User: The target is HflD, the high frequency lysogenization protein of Buchnera aphidicola.

Target sequence: MPKNIYSITLSLAGLCQSAQLVYQLSQTGHCDNKAFKVCIESILNINPKTVLSVYGNEEKNLNIGFNTLFNILNITYKNSLSIYLIRYIFGMMILEKKLTKNVIALKKLSYCLQIIKKNTITNFEIHDSLINDLSRIYLEIISNLGSRIKIVGIESILNKIEIQNKLRSILLAGIRSVALWRQVGGSRLQVIFFRNCFNTEVQRILVKINKKK

Starting minibinder: KKKSFYLGSSSDDDDSESSSDKIASLAEAMSSFKKDVKSGDVEEDKLNDKLDDILDEMVNILNGDSDDEEESEKINKNVLKIFKKFWKALAKL

Modelled complex:
């Protein structure tokens, strides 16, 4: 039994939610707006008191993430599970690892996010300008780490700059969730060997979310 | 209708190894990792590092430069197949 199973499950759900939104956006041009807002706001929560506060203090904010995580944990039984979700989730894990090993990039990222947070506090809203700023940070810092993520989707959708900016901002949110996951004691080995423990925790949270509806 | 869109730049290293060779090397690494877990002789931190390397290489294969959609689908199917076998085998250990 992992000691930090709740916090690890929350951060994994945050990561899976980002991956699912990338999938939705690349395939349809749209994604769940409430889930998107949760992911974007998680980027700006730099010094959280709890893991749940990163995601707005409500477990239901990660409903898409928990459902996606459940499907990943049960991949051997799913015939329709998208290889794209595997690619996005593990690709973000690679990028977070490269970011952590690049002290210059990590310092630049921290500085840029502090500036954005200050500006957002004075004019706080999820505007296109925020998404564009986060996308620029991704291009300047994350894109230069020496690893890339292959996004497969509809050509007419992926050619739109608005979609590209949203995709980069969501991936940045996913990388934030990976960093949090490692901070609370998460590891890939742990997820595999304690798969049933995480599966039980996800189901417990989903039942709790449905009771509050 | 579908298209690949790459976010970021890959490191520009020698990449002459074929996708087939990379997938075979991945499967070998997975087999070696299963032996390491079974033996009990490898420390947890080292096991975690080896697993990270295996999964990172899997993603690198999936994120390859192939623009051929048919070849990409073959790679996806092969990688997914060996990943599911790996996942299932480790869950039983």
């Amino acid at each position: 039994m992992p000691k930090n199973i709740y916090s690890i499950t929350l951060s994994l759900a945050g990561l899976c939610q980002s991956a699912q939104l990338v999938y939705q956006l690349s395939q349809t041009g749209h994604c769940d707006n409430k889930a998107f807002k949760v992911c974007i706001e998680s980027i700006l929560n730099i010094n959280p008191k709890t893991v749940l506060s990163v995601y707005g203090n409500e477990e239901k904010n990660l409903n898409i993430g928990f459902n996606t995580l459940f499907n990943i944990l049960n991949i051997t039984y799913k015939n329709s599970l998208s290889i794209y979700l595997i690619r996005y989730i593990f690709g973000m894990m690679i990028l977070e690892k490269k970011l952590t090993k690049n002290v210059i990039a990590l310092k630049k990222l921290s500085y840029c996010l502090q500036i954005i947070k200050k500006n957002t506090i004075t004019n706080f809203e999820i505007h296109d300008s925020l998404i564009n700023d986060l996308s620029r940070i991704y291009l300047e810092i994350i894109s230069n780490l020496g690893s890339r993520i292959k996004i497969v989707g509809i050509e007419s959708i992926l050619n739109k700059i608005e979609i590209q900016n949203k995709l980069r901002s969501i991936l940045l949110a996913g990388i934030r969730s990976v960093a949090l996951w490692r901070q609370v004691g998460g590891s890939r080995l742990q997820v595999i060997f304690f798969r049933n423990c995480f599966n039980t925790e996800v189901q417990r949270i989903l039942v709790k979310i449905n009771k509050k509806k | 209708k579908k298209k690949s869109f790459y976010l970021g730049s890959s490191s520009d290293d020698d990449d002459s190894e074929s996708s087939s060779d990379k997938i075979a090397s991945l499967a070998e690494a997975m087999s070696s990792f299963k032996k390491d877990v079974k033996s009990g002789d490898v420390e947890e931190d080292k096991l975690n590092d080896k697993l990270d390397d295996i999964l990172d290489e899997m993603v690198n294969i999936l994120n390859g430069d192939s623009d051929d959609e048919e070849e990409s689908e073959k790679i996806n199917k092969n990688v997914l197949k060996i990943f599911k076998k790996f996942w299932k085998a480790l869950a039983k250990l």

All structures and outcomes here are computed predictions, with no experiment to confirm them.

What does the binder edit Phe83Tyr do in helix 3?

Reply: This candidate ranks higher and becomes the baseline. Either ring rests against the target's Ile75, Ile86 and Phe90, while binder Lys3 loses its salt bridge to target Glu155. Tyrosine preserves the aromatic fit to a hydrophobic patch, but the contacts don't explain the gain.

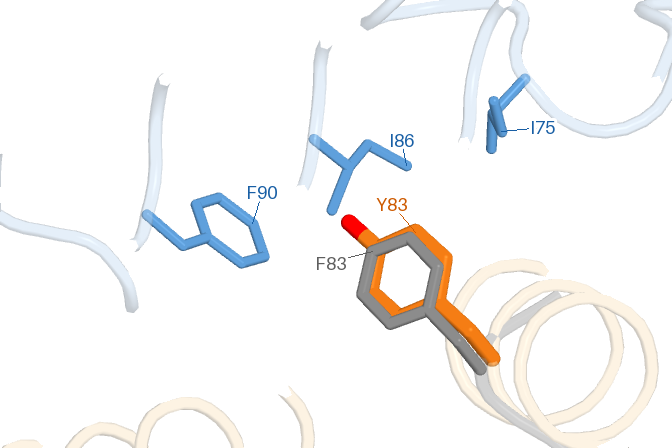
Phe83Tyr, with the old side chain gray, the new one orange, and target Ile75, Ile86 and Phe90 blue. Dashes in these pictures mark polar contacts in a single prediction; the description keeps to bonds found in a majority of the models.

User: What about Lys2Ile, in the binder's strand?

Reply: It ranks about the same, so Lys2 stays. Lysine hydrogen-bonds to target Gln27 and lies against Val152, whereas isoleucine only grazes Val152 through Ile154. The lysine's contacts appear dispensable.

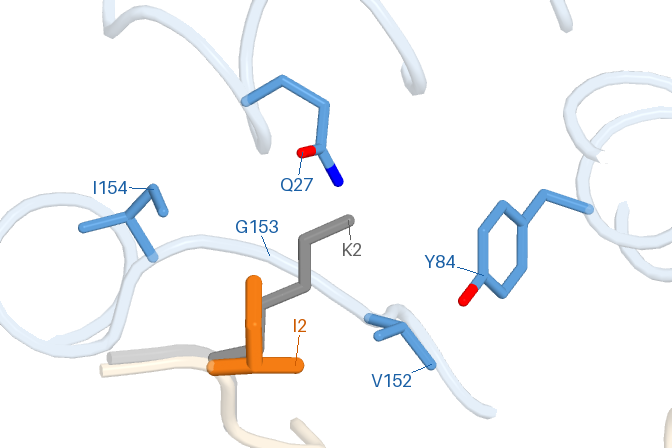
Lys2Ile beside target Gln27, Val152, Gly153 and Ile154.

User: And Lys88Asn, in helix 3?

Reply: The ranking holds steady, and the edit is dropped. Lysine brushes target Thr76; asparagine hydrogen-bonds to target Arg195, and binder Trp87 gains contact with target Val191, without evident benefit.

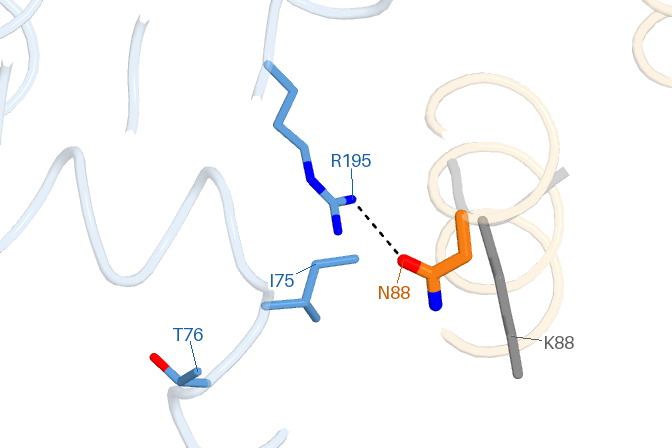
Lys88Asn near target Ile75, Thr76 and Arg195.

User: How does Leu7Met fare in the strand?

Reply: It ranks level with the baseline, which stands. Methionine keeps leucine's backbone bond to target Ile149 and its contacts with Ile151, Arg168 and Leu171. The longer, flexible chain also reaches target Tyr138 and Leu167, but leucine seems sufficient.

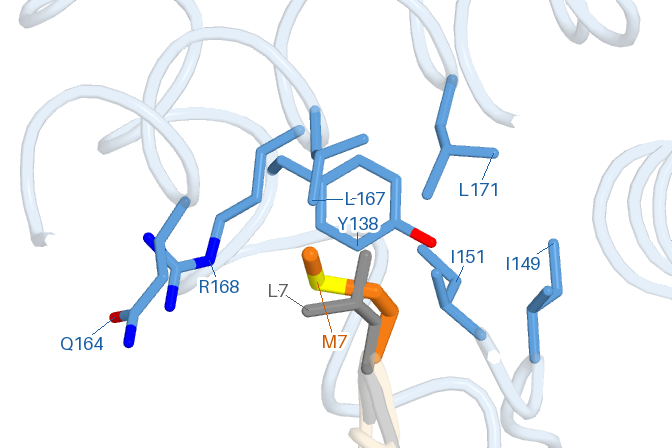
Leu7Met among target Tyr138, Ile151, Leu167, Arg168 and Leu171.

User: Suppose Lys2Ile comes with Asn48Ala in helix 2 and Ala91Gln in helix 3?

Reply: Binding is about as likely, by the model, so none is kept. Ile2 again makes only glancing contact. Ala48 stays against target Leu189 but loses asparagine's hydrogen bond to its backbone. Gln91 bonds to the backbone of target Ile192 and leans on Arg195, which alanine hardly reaches. Gains and losses may cancel.

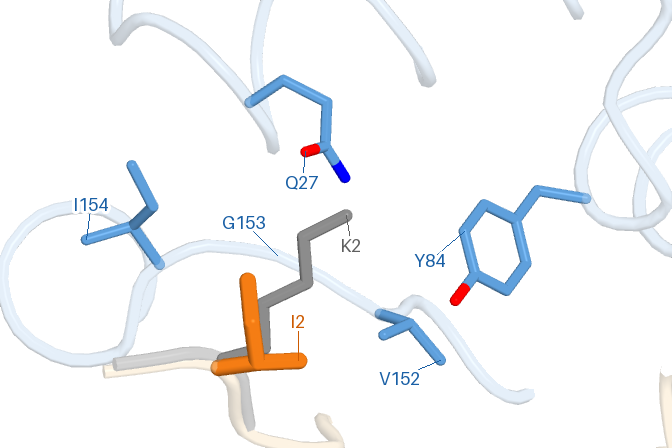
Lys2Ile with target Gln27, Tyr84 and Val152.

User: What of Phe5His in the strand, Asp56Glu in helix 2 and Leu80Gln in helix 3?

Reply: This candidate ranks lower and is discarded. His5 keeps target Ile151 and Leu158 but loses Gln164. Glu56 trades salt bridges with target Lys97 and Arg188 for Lys98, and Gln80 keeps target Ile83 but loses Ile75. Binder Leu7 also shifts, losing its backbone bond to target Ile149 and contact with Leu171. Poorer hydrophobic packing or the rearranged salt bridges could be responsible, but no edit is isolated.

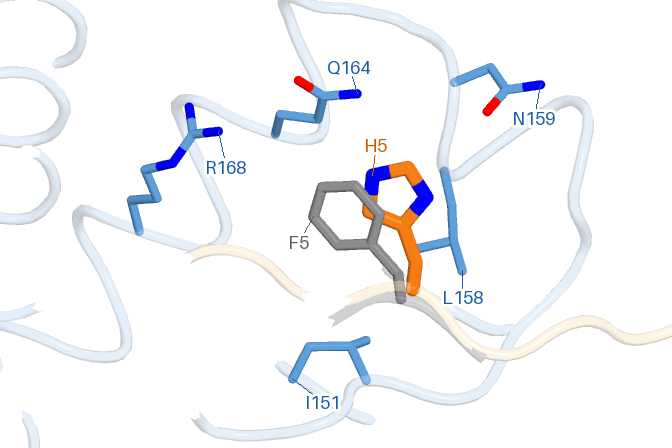
Phe5His beside target Ile151, Leu158 and Gln164.

User: What happens with Leu7Trp?

Reply: The rank is essentially unchanged, and leucine stays. Tryptophan retains the backbone bond to target Ile149, gaining Gln164 and Leu167 while giving up Leu171. This site apparently accepts hydrophobic side chains of several sizes.

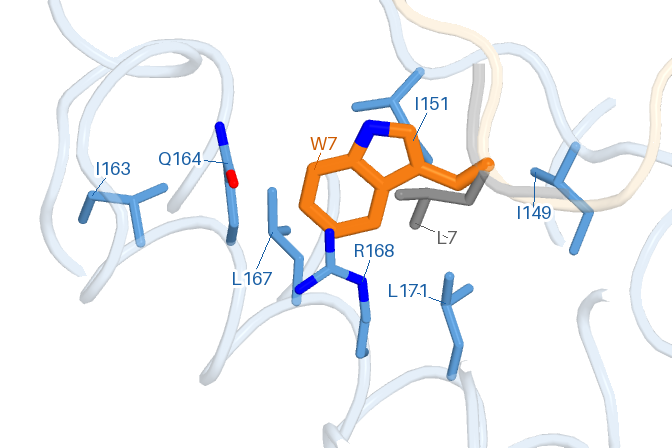
Leu7Trp among target Ile149, Gln164, Leu167 and Leu171.

User: And Ser11Asp, in the loop after the strand?

Reply: It ranks about the same and is left out. The bond between the binder backbone and target Gly146 survives, while serine's additional hydrogen bond there gives way to simple contact. The hydroxyl seems unnecessary.

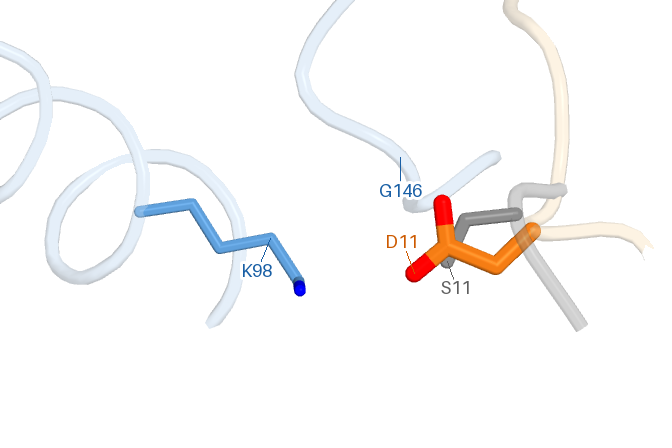
Ser11Asp near target Lys98 and Gly146.

User: What about Gly64Tyr, in the loop after helix 2?

Reply: It ties with the baseline, so glycine remains. Glycine skims target Lys150, and tyrosine finds no lasting partner, so its ring probably adds nothing to the interface.

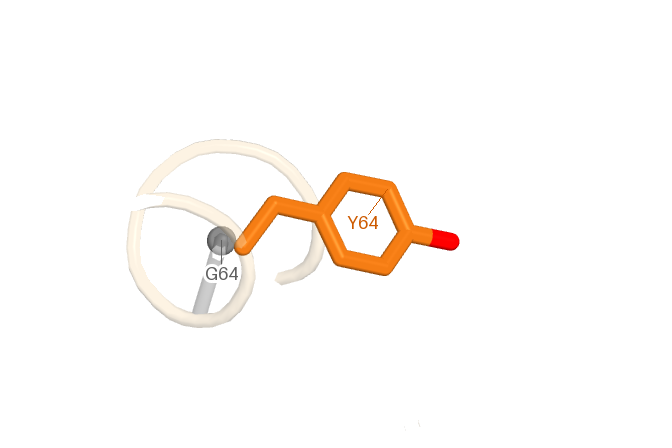
Gly64Tyr, with no target residue close enough to draw.

User: How does Leu80Glu do?

Reply: It is about as likely to bind, by the model, and is not adopted. Glutamate loses target Ile75 but still meets Ile83, as glutamine does. Tolerance of a charge here suggests that the earlier drop owes more to Phe5His or Asp56Glu than to Leu80Gln.

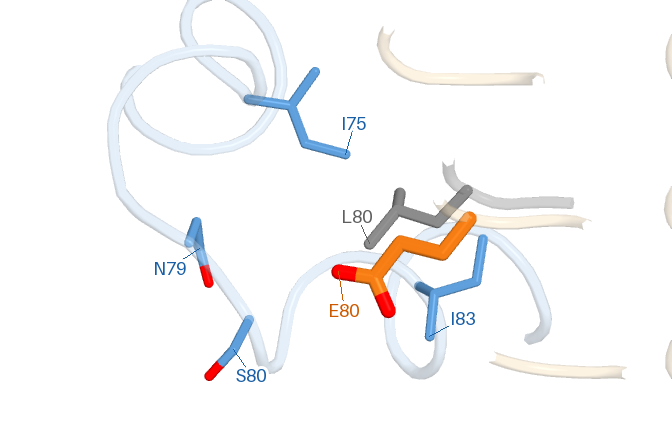
Leu80Glu beside target Ile75, Asn79, Ser80 and Ile83.

User: What about Ser10Gly in the loop, Met58His in helix 2 and Leu80Met together?

Reply: The candidate is less likely to bind, by the model, so the baseline stands. Met58 sits against target Phe90, whereas the more polar histidine scarcely reaches it. Gly10 replaces packing against target Arg148 with a backbone hydrogen bond, and Met80 exchanges target Ile75 for Ile86. Binder Leu7 again loses its Ile149 bond and Leu171 contact on the target. Losing methionine's fit to Phe90 is a plausible cause, though the edits can't be separated.

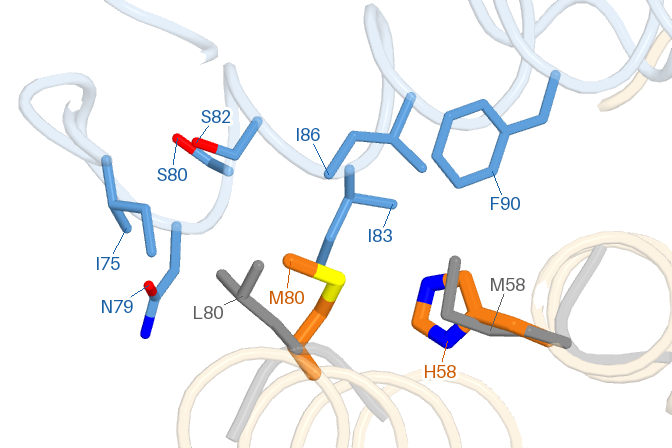
Leu80Met and Met58His with target Ile75, Ile83, Ile86 and Phe90.

User: And Leu93Ile, at the binder's C-terminus?

Reply: The ranking hardly moves, and leucine stays. Neither side chain keeps a stable contact with the target, which likely explains the indifference.

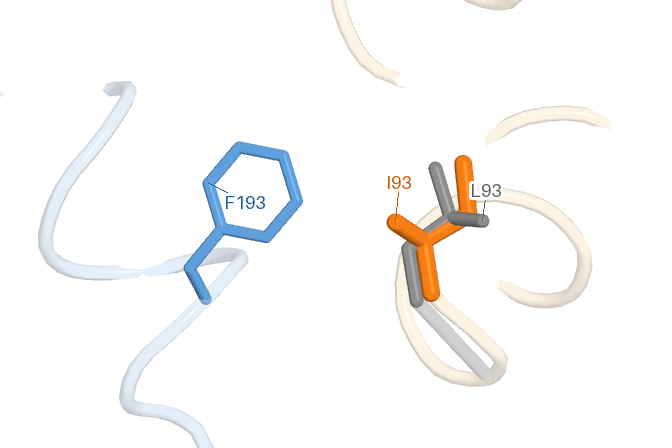
Leu93Ile near target Phe193.

User: What comes of Val59Gly in helix 2, with Asn76Asp and Lys84Ile in helix 3?

Reply: This candidate ranks higher, and all three edits join the baseline. Asp76 still touches target Ile83 and turns a hydrogen bond with Arg87 into a salt bridge. Ile84 gives up lysine's bond to the backbone of target Lys78 but extends its contact from Ile75 to Thr76 and Tyr77. Gly59 largely loses valine's contact with target Phe90 and Ile94. Charge pairing and broader packing may outweigh that loss, though no single edit can be credited.

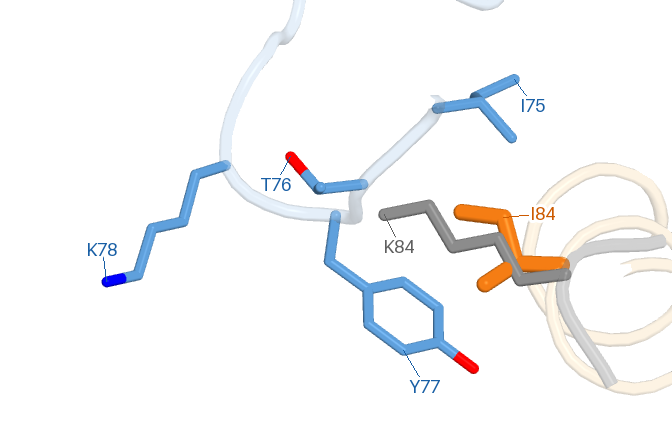
Lys84Ile against target Ile75, Thr76, Tyr77 and Lys78.

User: How about Ser72Phe, Leu80Glu and Ala91Gln, all in helix 3?

Reply: They rank level with the new baseline and are set aside. Phe72 replaces a hydrogen bond to target Lys150 with packing against Arg87, Lys150 and Val152. Glu80 keeps target Ile83, and Gln91 settles against target Arg195. The added contact brings no predicted advantage.

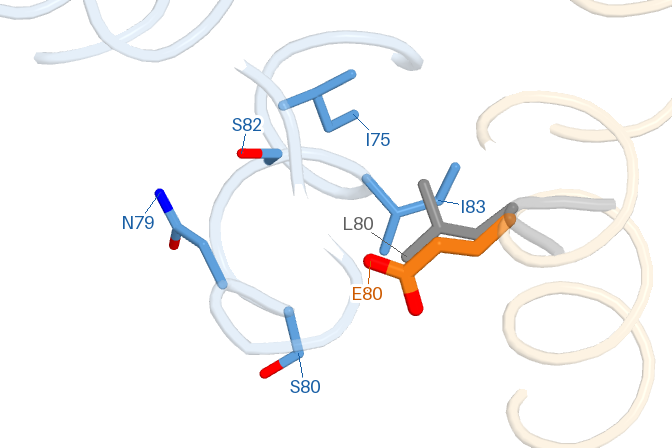
Leu80Glu near target Ile75, Ser82 and Ile83.

User: What does Gly8Ser do, just past the strand?

Reply: It ranks about the same, so glycine stays. Serine makes fuller contact with target Ser143 and Arg148, while binder Leu7 loses its bond to target Ile149 and its contact with Leu171. Both lower-ranking candidates share those losses, which therefore seem insufficient to explain their drops.

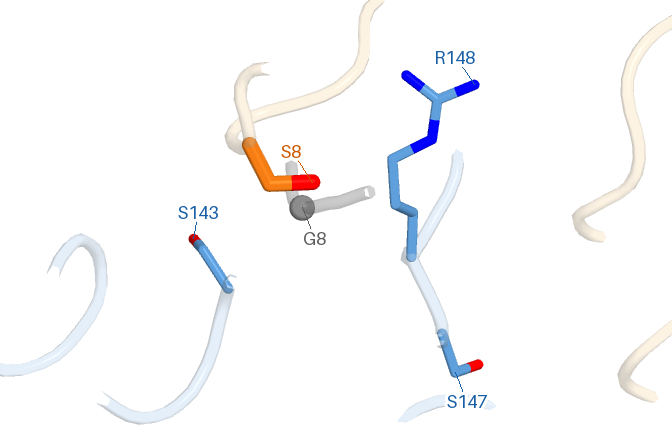
Gly8Ser beside target Ser143, Ser147 and Arg148.

User: And Ser10Glu, Asn48Lys and Ile84Trp?

Reply: Binding is about as likely, by the model, and none carries forward. Binder position 10 remains peripheral. Lys48 loses the backbone bond to target Leu189 but lies against it and Ser187. Trp84 covers the same target residues as isoleucine, so the extra bulk appears to offer little.

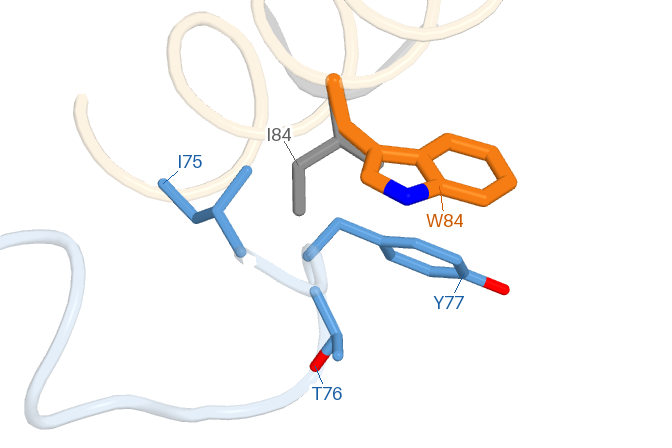
Ile84Trp against target Ile75, Thr76 and Tyr77.

User: What about Ser10Ala, Asn48Glu and Ala91Gln?

Reply: The rank is much the same, leaving the baseline in place. Ala10 only brushes target Arg148. Glu48 hydrogen-bonds to target Ser187 instead of Leu189, and Gln91 adds bonds to target Ile192 and Arg195. Such bonds may merely replace ones made with water.

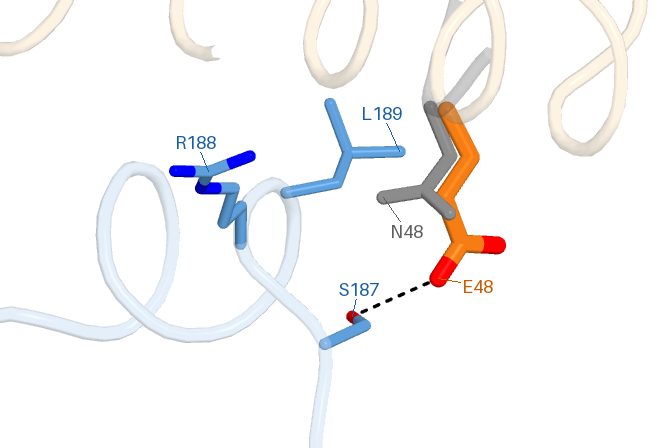
Asn48Glu beside target Ser187, Arg188 and Leu189.

User: How does Lys1Ser fare at the binder's N-terminus?

Reply: It ranks alongside the baseline and is not kept. Serine preserves the backbone bond to target Glu155 and adds a hydrogen bond to the same residue, perhaps too exposed at the chain end to matter.

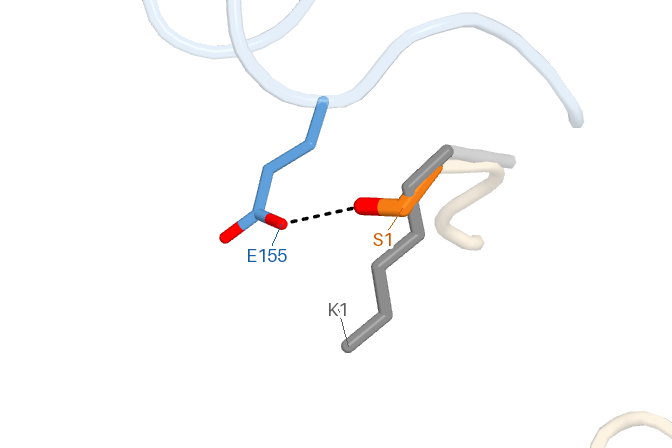
Lys1Ser next to target Glu155.

User: Which design is best overall, and what does this target want?

Reply: The best carries Val59Gly, Asn76Asp, Phe83Tyr and Lys84Ile, and ranks far higher than the start, with a confidently predicted interface.

Final sequence: KKKSFYLGSSSDDDDSESSSDKIASLAEAMSSFKKDVKSGDVEEDKLNDKLDDILDEMGNILNGDSDDEEESEKIDKNVLKIYIKFWKALAKL

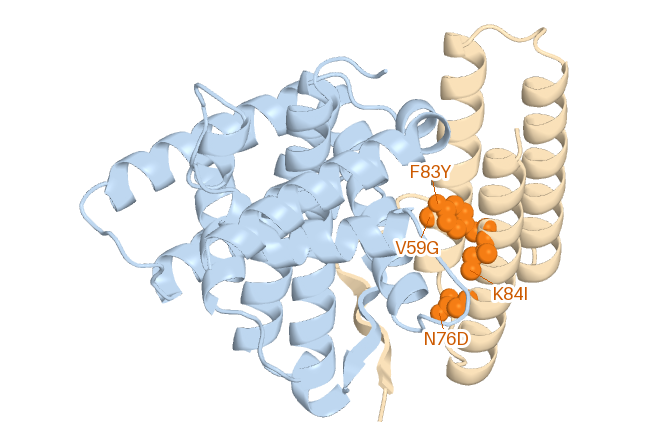
The final complex, with the target pale blue, the binder pale orange and the changed side chains as orange spheres.

The predictions favor a binder strand paired with the target's backbone at Ile149, Ile151 and Gly153, carrying Phe5 and a hydrophobic residue at position 7. On the helices, they favor nonpolar cover: binder Leu47, Leu51, Trp87 and Leu90 around target Leu189 and Ile192, and binder Leu55, Met58 and Tyr83 around target Phe90. Tyrosine at 83 is the only gain traced to a single edit, and several of these positions are supported by contacts alone.

The favored design also sets binder Asp52, Asp56, Asp65 and Asp76 against target Arg188, Lys97, Arg148 and Arg87, respectively. Binder position 84 suits a hydrophobic side chain facing target Ile75 through Tyr77, although Ile84, Asp76 and Gly59 are supported only as a set.

The predictions disfavor the combinations that put histidine at binder position 5 or 58, the former alongside a lengthened Asp56. They give little reward for extra hydrogen bonds at the rim, more bulk at 7 or 84, or the edits tried in loops and at chain ends.